# Replacements in a nanobody modelled against a bacterial protein

The target was the Large polyvalent protein associated domain-containing protein, from Bacteria.

Target sequence: MKFVIQGLKYDTDKMKKIANVKKWYETNSPLVKAIYGNREVGTTYDCELWRSEKGNWLLTHTEDYNKKVGHAITEEEAKSLLMRYAPDIYETEFEEIPEA

Starting nanobody, numbered sequentially along the chain: DVQLQESGGGLVQAGGSLRLSCAASGSDDPPLVMGWWRQAPGKEREFVARIDDFGRTVLADSVKGRFTISIDSAENTLALQMNRLKPEDTAVYYCFAVFERRYWGQGTQVTVSS

In silico complex, binder last:
Amino acid sequence: MKFVIQGLKYDTDKMKKIANVKKWYETNSPLVKAIYGNREVGTTYDCELWRSEKGNWLLTHTEDYNKKVGHAITEEEAKSLLMRYAPDIYETEFEEIPEA
Amino acid sequence: DVQLQESGGGLVQAGGSLRLSCAASGSDDPPLVMGWWRQAPGKEREFVARIDDFGRTVLADSVKGRFTISIDSAENTLALQMNRLKPEDTAVYYCFAVFERRYWGQGTQVTVSS
Repeated sequence: MKFVIQGLKYDTDKMKKIANVKKWYETNSPLVKAIYGNREVGTTYDCELWRSEKGNWLLTHTEDYNKKVGHAITEEEAKSLLMRYAPDIYETEFEEIPEA
Repeated sequence: DVQLQESGGGLVQAGGSLRLSCAASGSDDPPLVMGWWRQAPGKEREFVARIDDFGRTVLADSVKGRFTISIDSAENTLALQMNRLKPEDTAVYYCFAVFERRYWGQGTQVTVSS
């Protein structure tokens, strides 16, 4: 998958897939918009988290009609996803999580 | 068995302020999204504000610059600070939260008098 976001090229063939996560986004489903109009409705997507060699983070998911969507996220946002969905990977990529 | 409990509604004069709160219980995980919708008498329910688990916020155009949304994810507590209230802000305000599915509160009345 290839994306251009805020002047940066994100190519998943050159990035490492780090984890599978979930993220809620406003839906772009034509059927949902036809039923609810411009009212805010959303879906929790199954997403893939990617990291470039330069340390940039990409979150990808698939919408209706096999549309690939990419979101550039910050490192702090990536950390929050890893702590929630893949804490073992968080410890590999960053630091040990303190014991309670 | 997530439950949402709203508080902080009431009667206020135009130009005044209120702070709504919504406490989530029944889940150890933080929500993916929390927010507010409102419904005035005889009108359709409308979106007011939301905040996601990254802390990114969206507010409806009618409340931008007057309302602020925040969440304490450790306590799963949502707040809506409402400033410079107008009579047209009069409505029942509903909290919502997304965990494995969307949950709704029962609503709290906000009445803004002239």

All structures and changes in binding were predicted by computation, and none was checked by measurement.

## P to A at position 30 and R to N at position 50

We expected this variant to bind far more weakly than the starting sequence, our initial working design. In CDR1, the backbone of P30 had hydrogen-bonded to target R84. In CDR2, R50 had rested against target W24 and formed a salt bridge with target E40, which a short, neutral asparagine could not reproduce. No reliable pose emerged, and the two effects could not be separated.

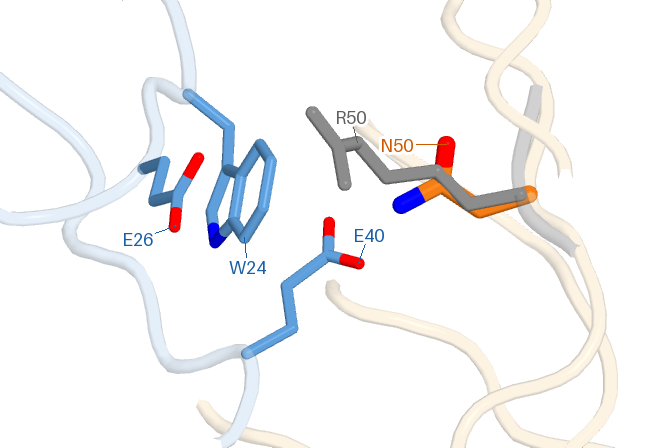
R to N at position 50, laid onto the earlier pose near target W24, E26 and E40, with the old side chain gray, the new one orange and target residues blue. Here and below, any dashes link polar atoms that lie close in one sampled model; the text follows the consensus of the predictions, so the two can differ.

## V to P at position 33 and D to N at position 52

These replacements were predicted to compromise affinity severely, and the model found no dependable placement. V33 in CDR1 had lain against target W24, while D52 in CDR2 had paired with target K23. Proline constrains the backbone and asparagine lacks aspartate's charge, so either could have been responsible.

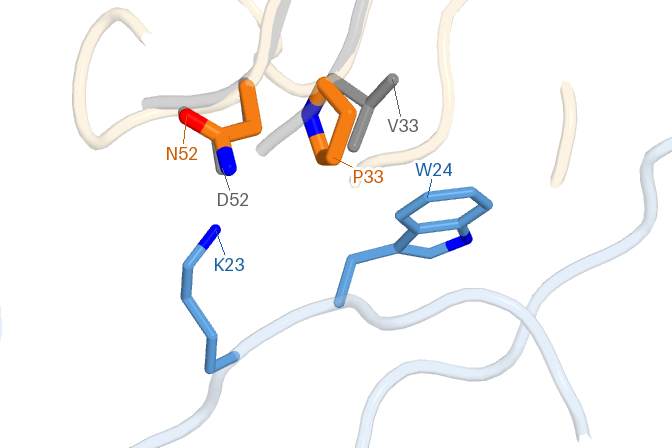
V to P at position 33 and D to N at position 52, laid onto the earlier pose near target K23 and W24.

## D to E at position 53

The computed outcome for target engagement was a large loss. D53 in CDR2 had formed salt bridges with target K23 and R84, whereas the glutamate variant could not be placed with confidence. Since the charge was preserved, the site probably depended on the shorter reach of aspartate.

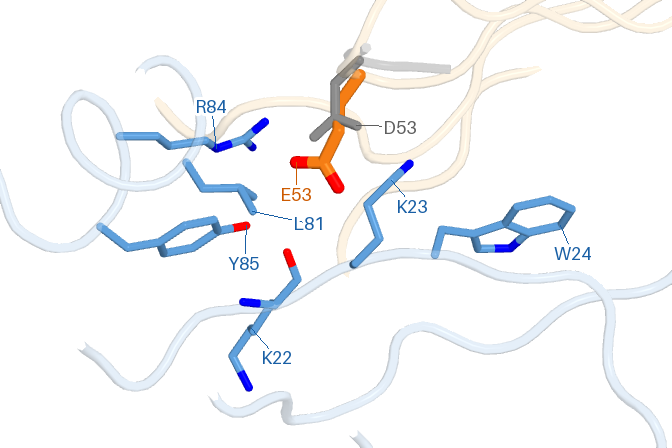
D to E at position 53, overlaid on the earlier pose among target K23, L81 and R84.

## P to T at position 30 and F to M at position 54

Edited this way, the binder was predicted to hold the target much less strongly, and its pose was uncertain. P30 had supplied the backbone bond to target R84, and F54 in CDR2 had nestled against target K23, I73, E77 and L81. Flexible methionine may have covered that patch poorly, although the threonine could also have contributed.

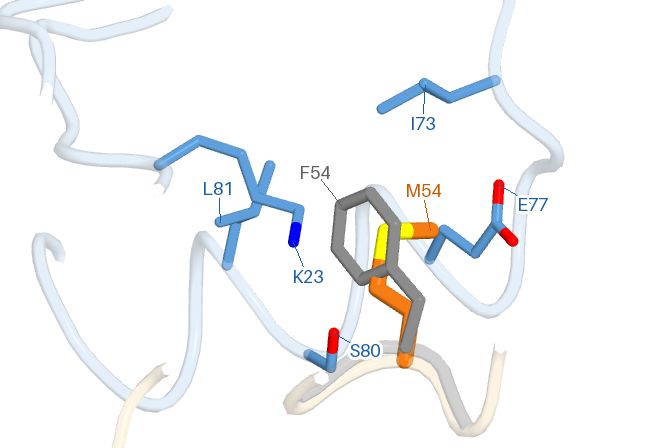
F to M at position 54, laid onto the earlier pose near target K23, I73, E77 and L81.

## F to G at position 54

Compared with the working design, this variant's modelled binding was judged far worse, with no trustworthy pose. Glycine left no side chain to cover target I73 and L81 or the hydrocarbon stretches of target K23 and E77. The phenyl ring appeared to be an anchor.

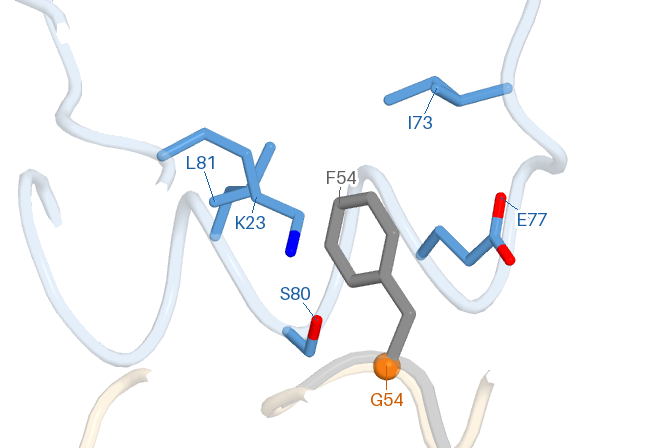
F to G at position 54, overlaid on the earlier pose beside target K23, I73 and L81.

## F to I at position 54

With isoleucine here, the complex was predicted to form much less readily, and its arrangement was unresolved. Isoleucine is hydrophobic, but smaller than phenylalanine and branched near the backbone. The patch around target I73 and L81 seemed to need a particular shape as well as a nonpolar partner.

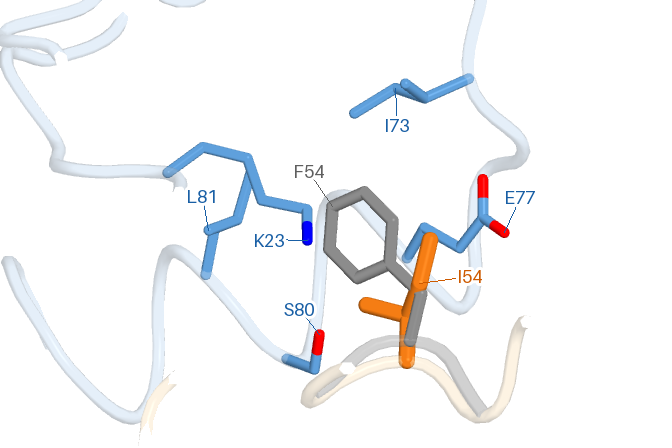
F to I at position 54, laid onto the earlier pose beside target I73, E77 and L81.

## P to E at position 30

For this variant, we expected binding about on par with the working design's. E30 kept the backbone hydrogen bond to target R84, consistent with a contact that did not require proline. The new acid gained no salt bridge, and binder L32 lost its packing against target R84. The working design retained P30.

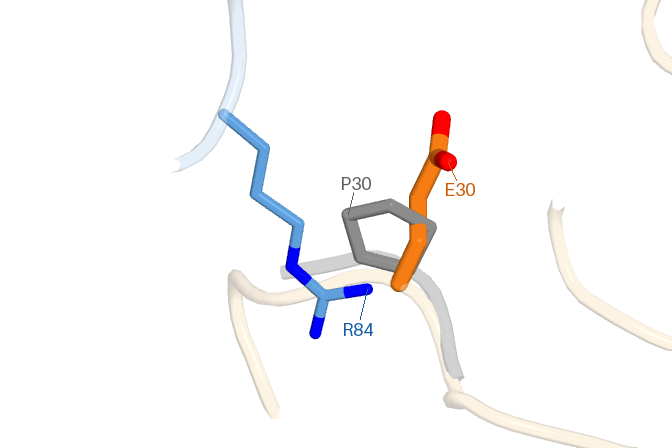
P to E at position 30, shown with target R84.

## R to K at position 50

This replacement sharply reduced predicted affinity and left the pose in doubt. Lysine preserved the positive charge that had complemented target E40. It lacks arginine's flat guanidinium group, however, which may have been needed to lie against target W24 while reaching the acid.

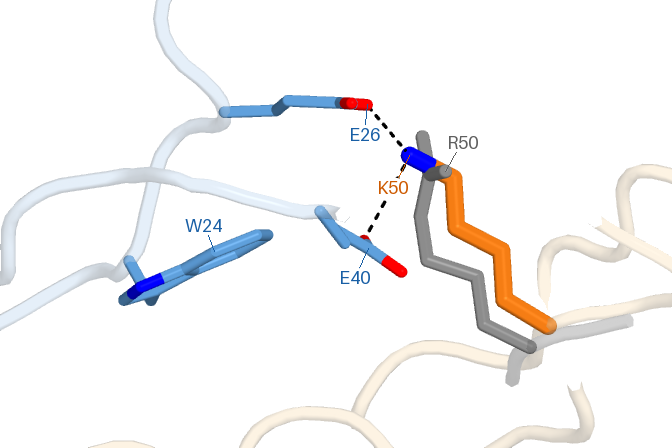
R to K at position 50, shown with target W24, E26 and E40.

## R to Y at position 50

For engagement of the target, the modelled result was a heavy loss, without a credible pose. Tyrosine offered a flat surface for target W24 but no charge for target E40. Together with the lysine result, this suggested that the site needed arginine's combination of shape and charge.

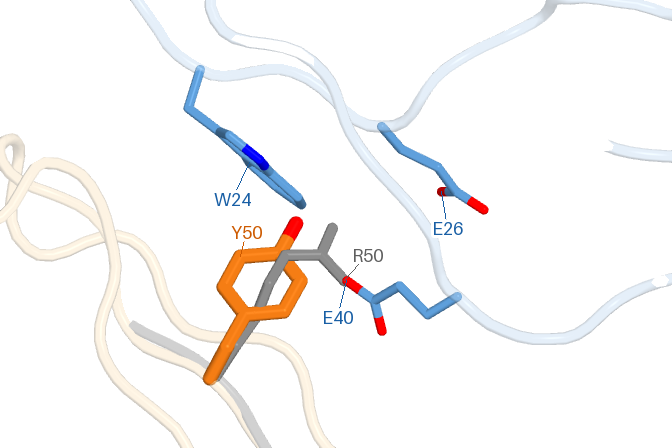
R to Y at position 50, overlaid on the earlier pose near target W24, E26 and E40.

## L to I at position 32

With this replacement, the binder was expected to attach far less strongly. L32 in CDR1 had touched target T44 and R84, while the isoleucine variant had no reliable placement. The two residues are isomers, so moving the branch toward the backbone probably disturbed a close fit or the loop's shape.

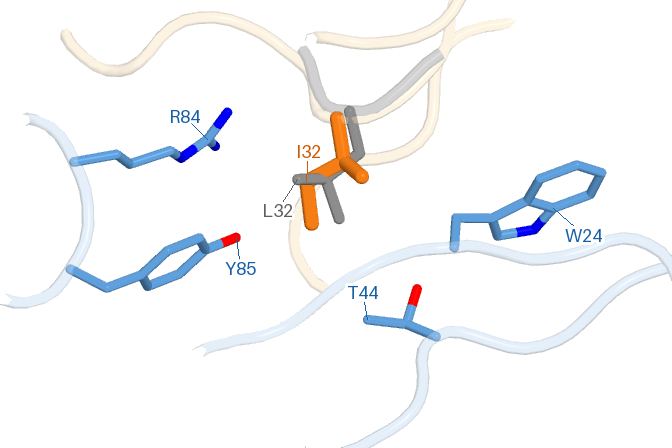
L to I at position 32, shown with target W24, T44, R84 and Y85.

## F to H at position 54

Set against the working design, this variant was judged much worse in predicted binding, and no convincing pose was found. Histidine kept an aromatic ring, but a smaller and more polar one. Target I73 and L81 apparently favored the broad nonpolar face of phenylalanine.

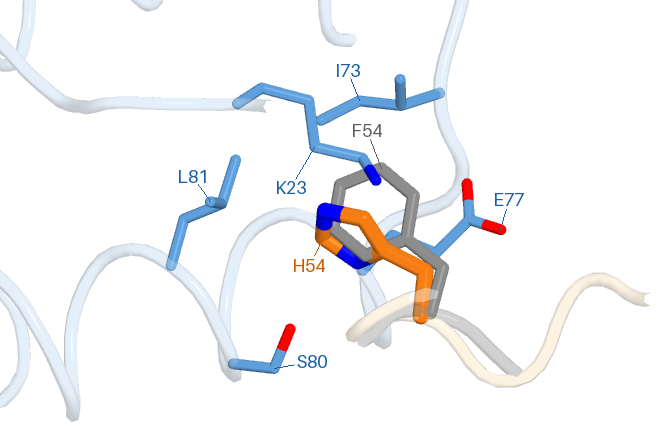
F to H at position 54, laid onto the earlier pose near target K23, I73 and L81.

## D to S at position 53

Upon this replacement, the modelled complex formed far less readily and had no well-defined pose. Serine can hydrogen-bond, but cannot make aspartate's salt bridges to target K23 and R84. As glutamate had also fared poorly, both charge and length appeared to matter.

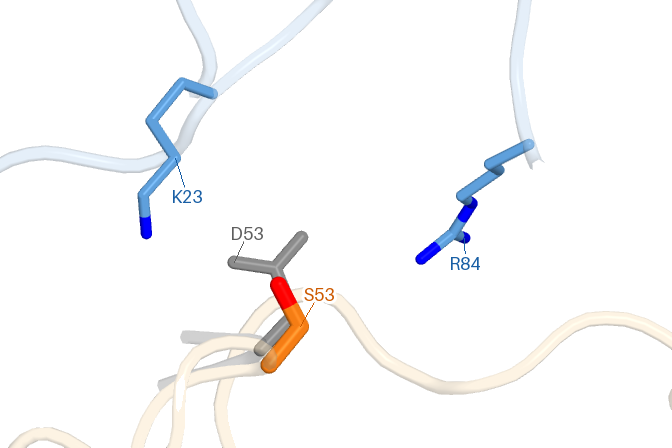
D to S at position 53, overlaid on the earlier pose between target K23 and R84.

## V to A at position 98

We expected this variant to bind more strongly than the working design. In CDR3, A98 still touched target W24, as valine had. Elsewhere in the binder, F99 gained a backbone hydrogen bond to target T44, R45 met target R39, and D53 packed against target K23, while L32 lost contact with target R84. The smaller side chain may have let the loop settle closer. This variant became the working design.

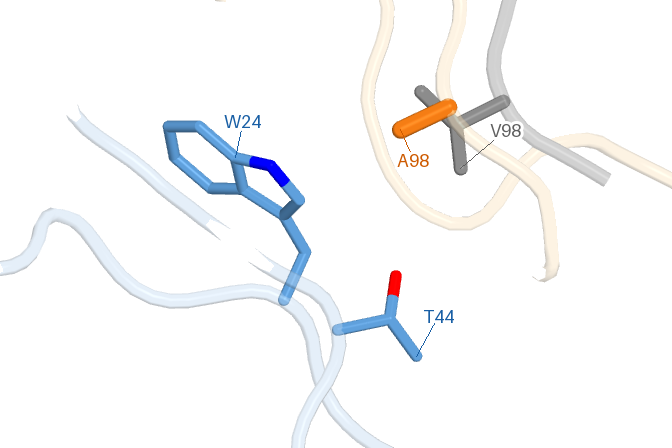
V to A at position 98, shown with target W24 and T44.

## L to W at position 32

Tryptophan was predicted to weaken affinity greatly. In the new working design, L32 had rested on target T44, but this variant could not be positioned reliably. The rigid double ring was probably too bulky for a space that suited leucine.

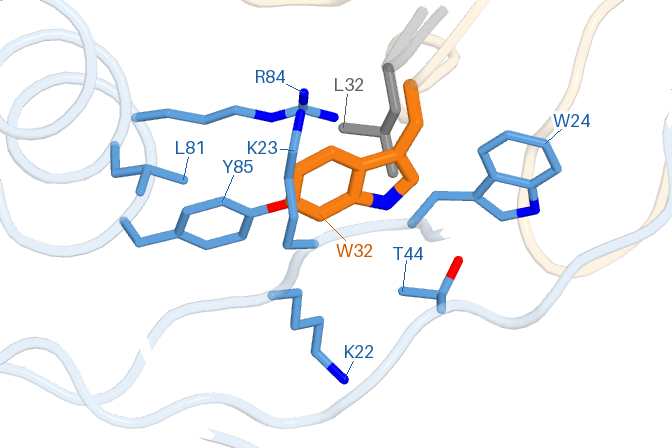
L to W at position 32, shown with target W24, T44, R84 and Y85.

## D to Q at position 29 and F to Y at position 99

The computed outcome of this pair was an improvement in target engagement. In CDR1, D29 had only grazed target R84, whereas the longer, neutral Q29 packed against it. In CDR3, Y99 kept the backbone hydrogen bond to target T44, and binder R45 lost its contact with target R39. The added packing may have helped, but neither replacement was tested alone. Both were carried forward.

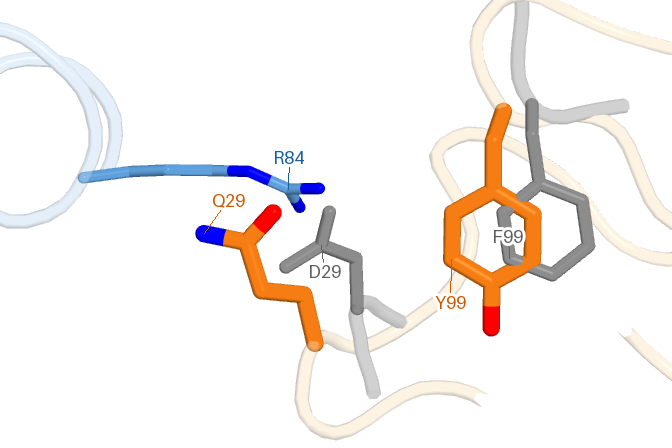
D to Q at position 29 and F to Y at position 99, shown with target R84.

## L to M at position 32

Given methionine here, the binder was predicted to hold the target less strongly. M32 kept leucine's contact with target T44 and also reached target K22, so the contacts did not explain the decline. Its flexible chain may have fitted less snugly than leucine. The working design kept L32.

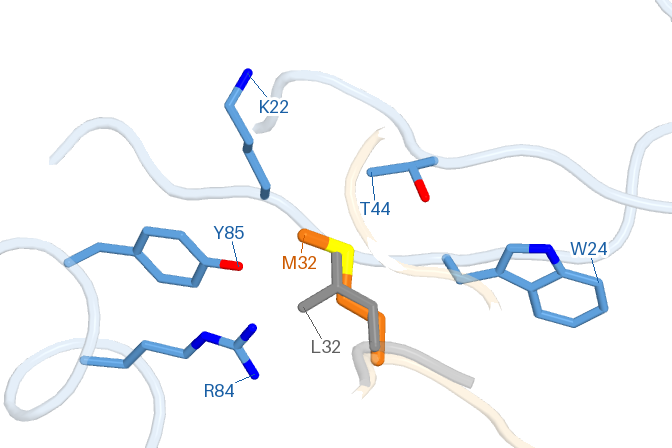
L to M at position 32, shown with target K22, W24, T44 and R84.

## R to H at position 56

This variant's computed binding was judged better than the working design's. In CDR2, the salt bridge from R56 to target E77 gave way to a hydrogen bond from H56 to the same residue. That exchange alone did not account for the gain, though a shorter side chain may have cost less to hold in place. H56 joined the working design.

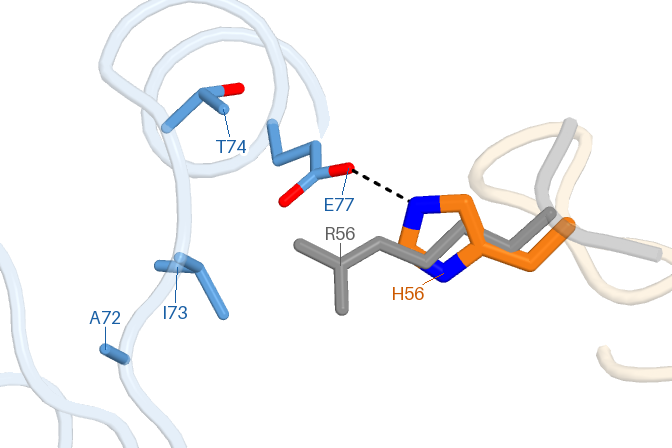
R to H at position 56, shown with target I73, T74 and E77.

## L to W at position 32

With tryptophan in the updated working design, the complex was predicted to form far less readily. Leucine's packing on target T44 again gave way to an uncertain pose. The intervening replacements had apparently made no room for the larger ring.

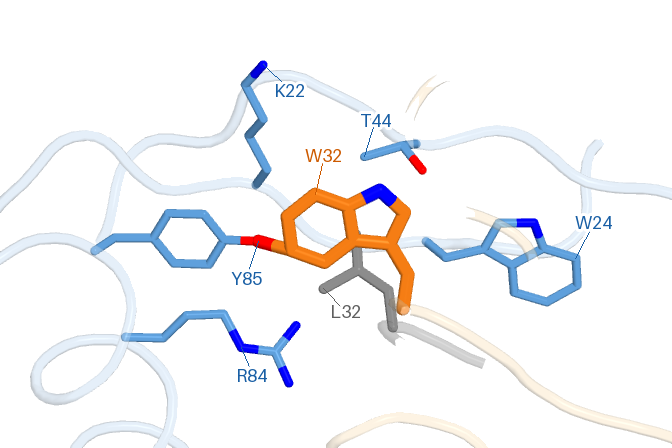
L to W at position 32, shown with target K22, W24, T44 and R84.

## D to S at position 53

For the serine variant, we expected much weaker binding than the working design's, and again obtained no dependable pose. By this stage, D53 both packed against target K23 and formed a salt bridge with it. Losing that charge pair probably remained too costly, so aspartate stayed.

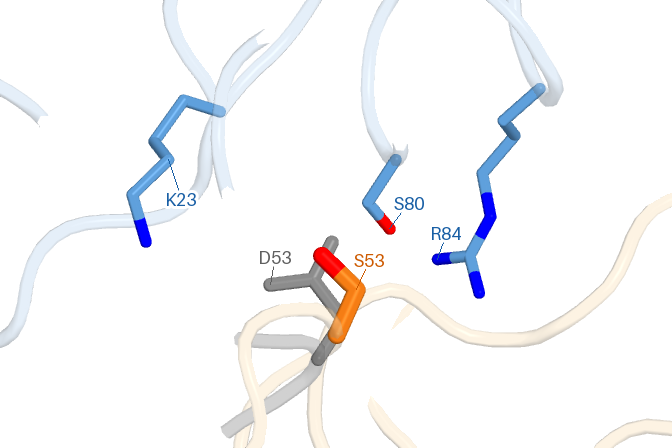
D to S at position 53, shown with target K23, S80 and R84.

## The final design and the target's preferences

The best design carried D to Q at position 29, R to H at position 56, V to A at position 98 and F to Y at position 99. Its predicted binding was far better than the starting nanobody's, although confidence in the modelled interface was only moderate.

Final sequence: DVQLQESGGGLVQAGGSLRLSCAASGSDQPPLVMGWWRQAPGKEREFVARIDDFGHTVLADSVKGRFTISIDSAENTLALQMNRLKPEDTAVYYCFAAYERRYWGQGTQVTVSS

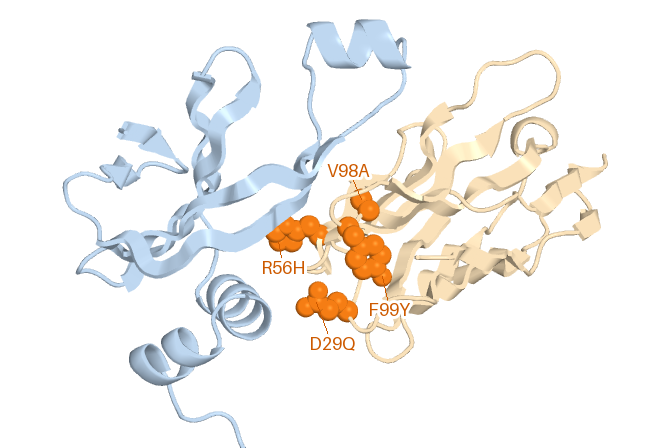
The whole final complex, with the target pale blue, the binder pale orange and side chains that differ from the start as orange spheres.

The predictions favored a precisely fitted CDR2. R50 lay against target W24 and paired with target E26 and E40, D52 and D53 met target K23 with short acidic side chains, and F54 covered target I73 and L81 with a nonpolar ring. Beside them, histidine was preferred to arginine at position 56, facing target E77.

In the other loops, the models favored leucine at position 32 against target T44 and a small alanine at position 98 against target W24, which binder V33 also touched. Q29 and Y99 were favored as a pair, and position 30 tolerated glutamate while keeping its backbone bond to target R84. Other contacts were never varied: framework W37 and F47 packed on target E40, and in CDR3, E100 paired with target K22 while R102 hydrogen-bonded to the backbone of target G42.

The predictions argued against removing the charge at position 50 or 53, shrinking or adding polarity to the ring at position 54, and changing the bulk or branching at position 32. Even conservative swaps, such as lysine at 50, glutamate at 53 and isoleucine at 32, carried large predicted losses, suggesting that this target needed the shape of these side chains matched along with their charge or hydrophobicity.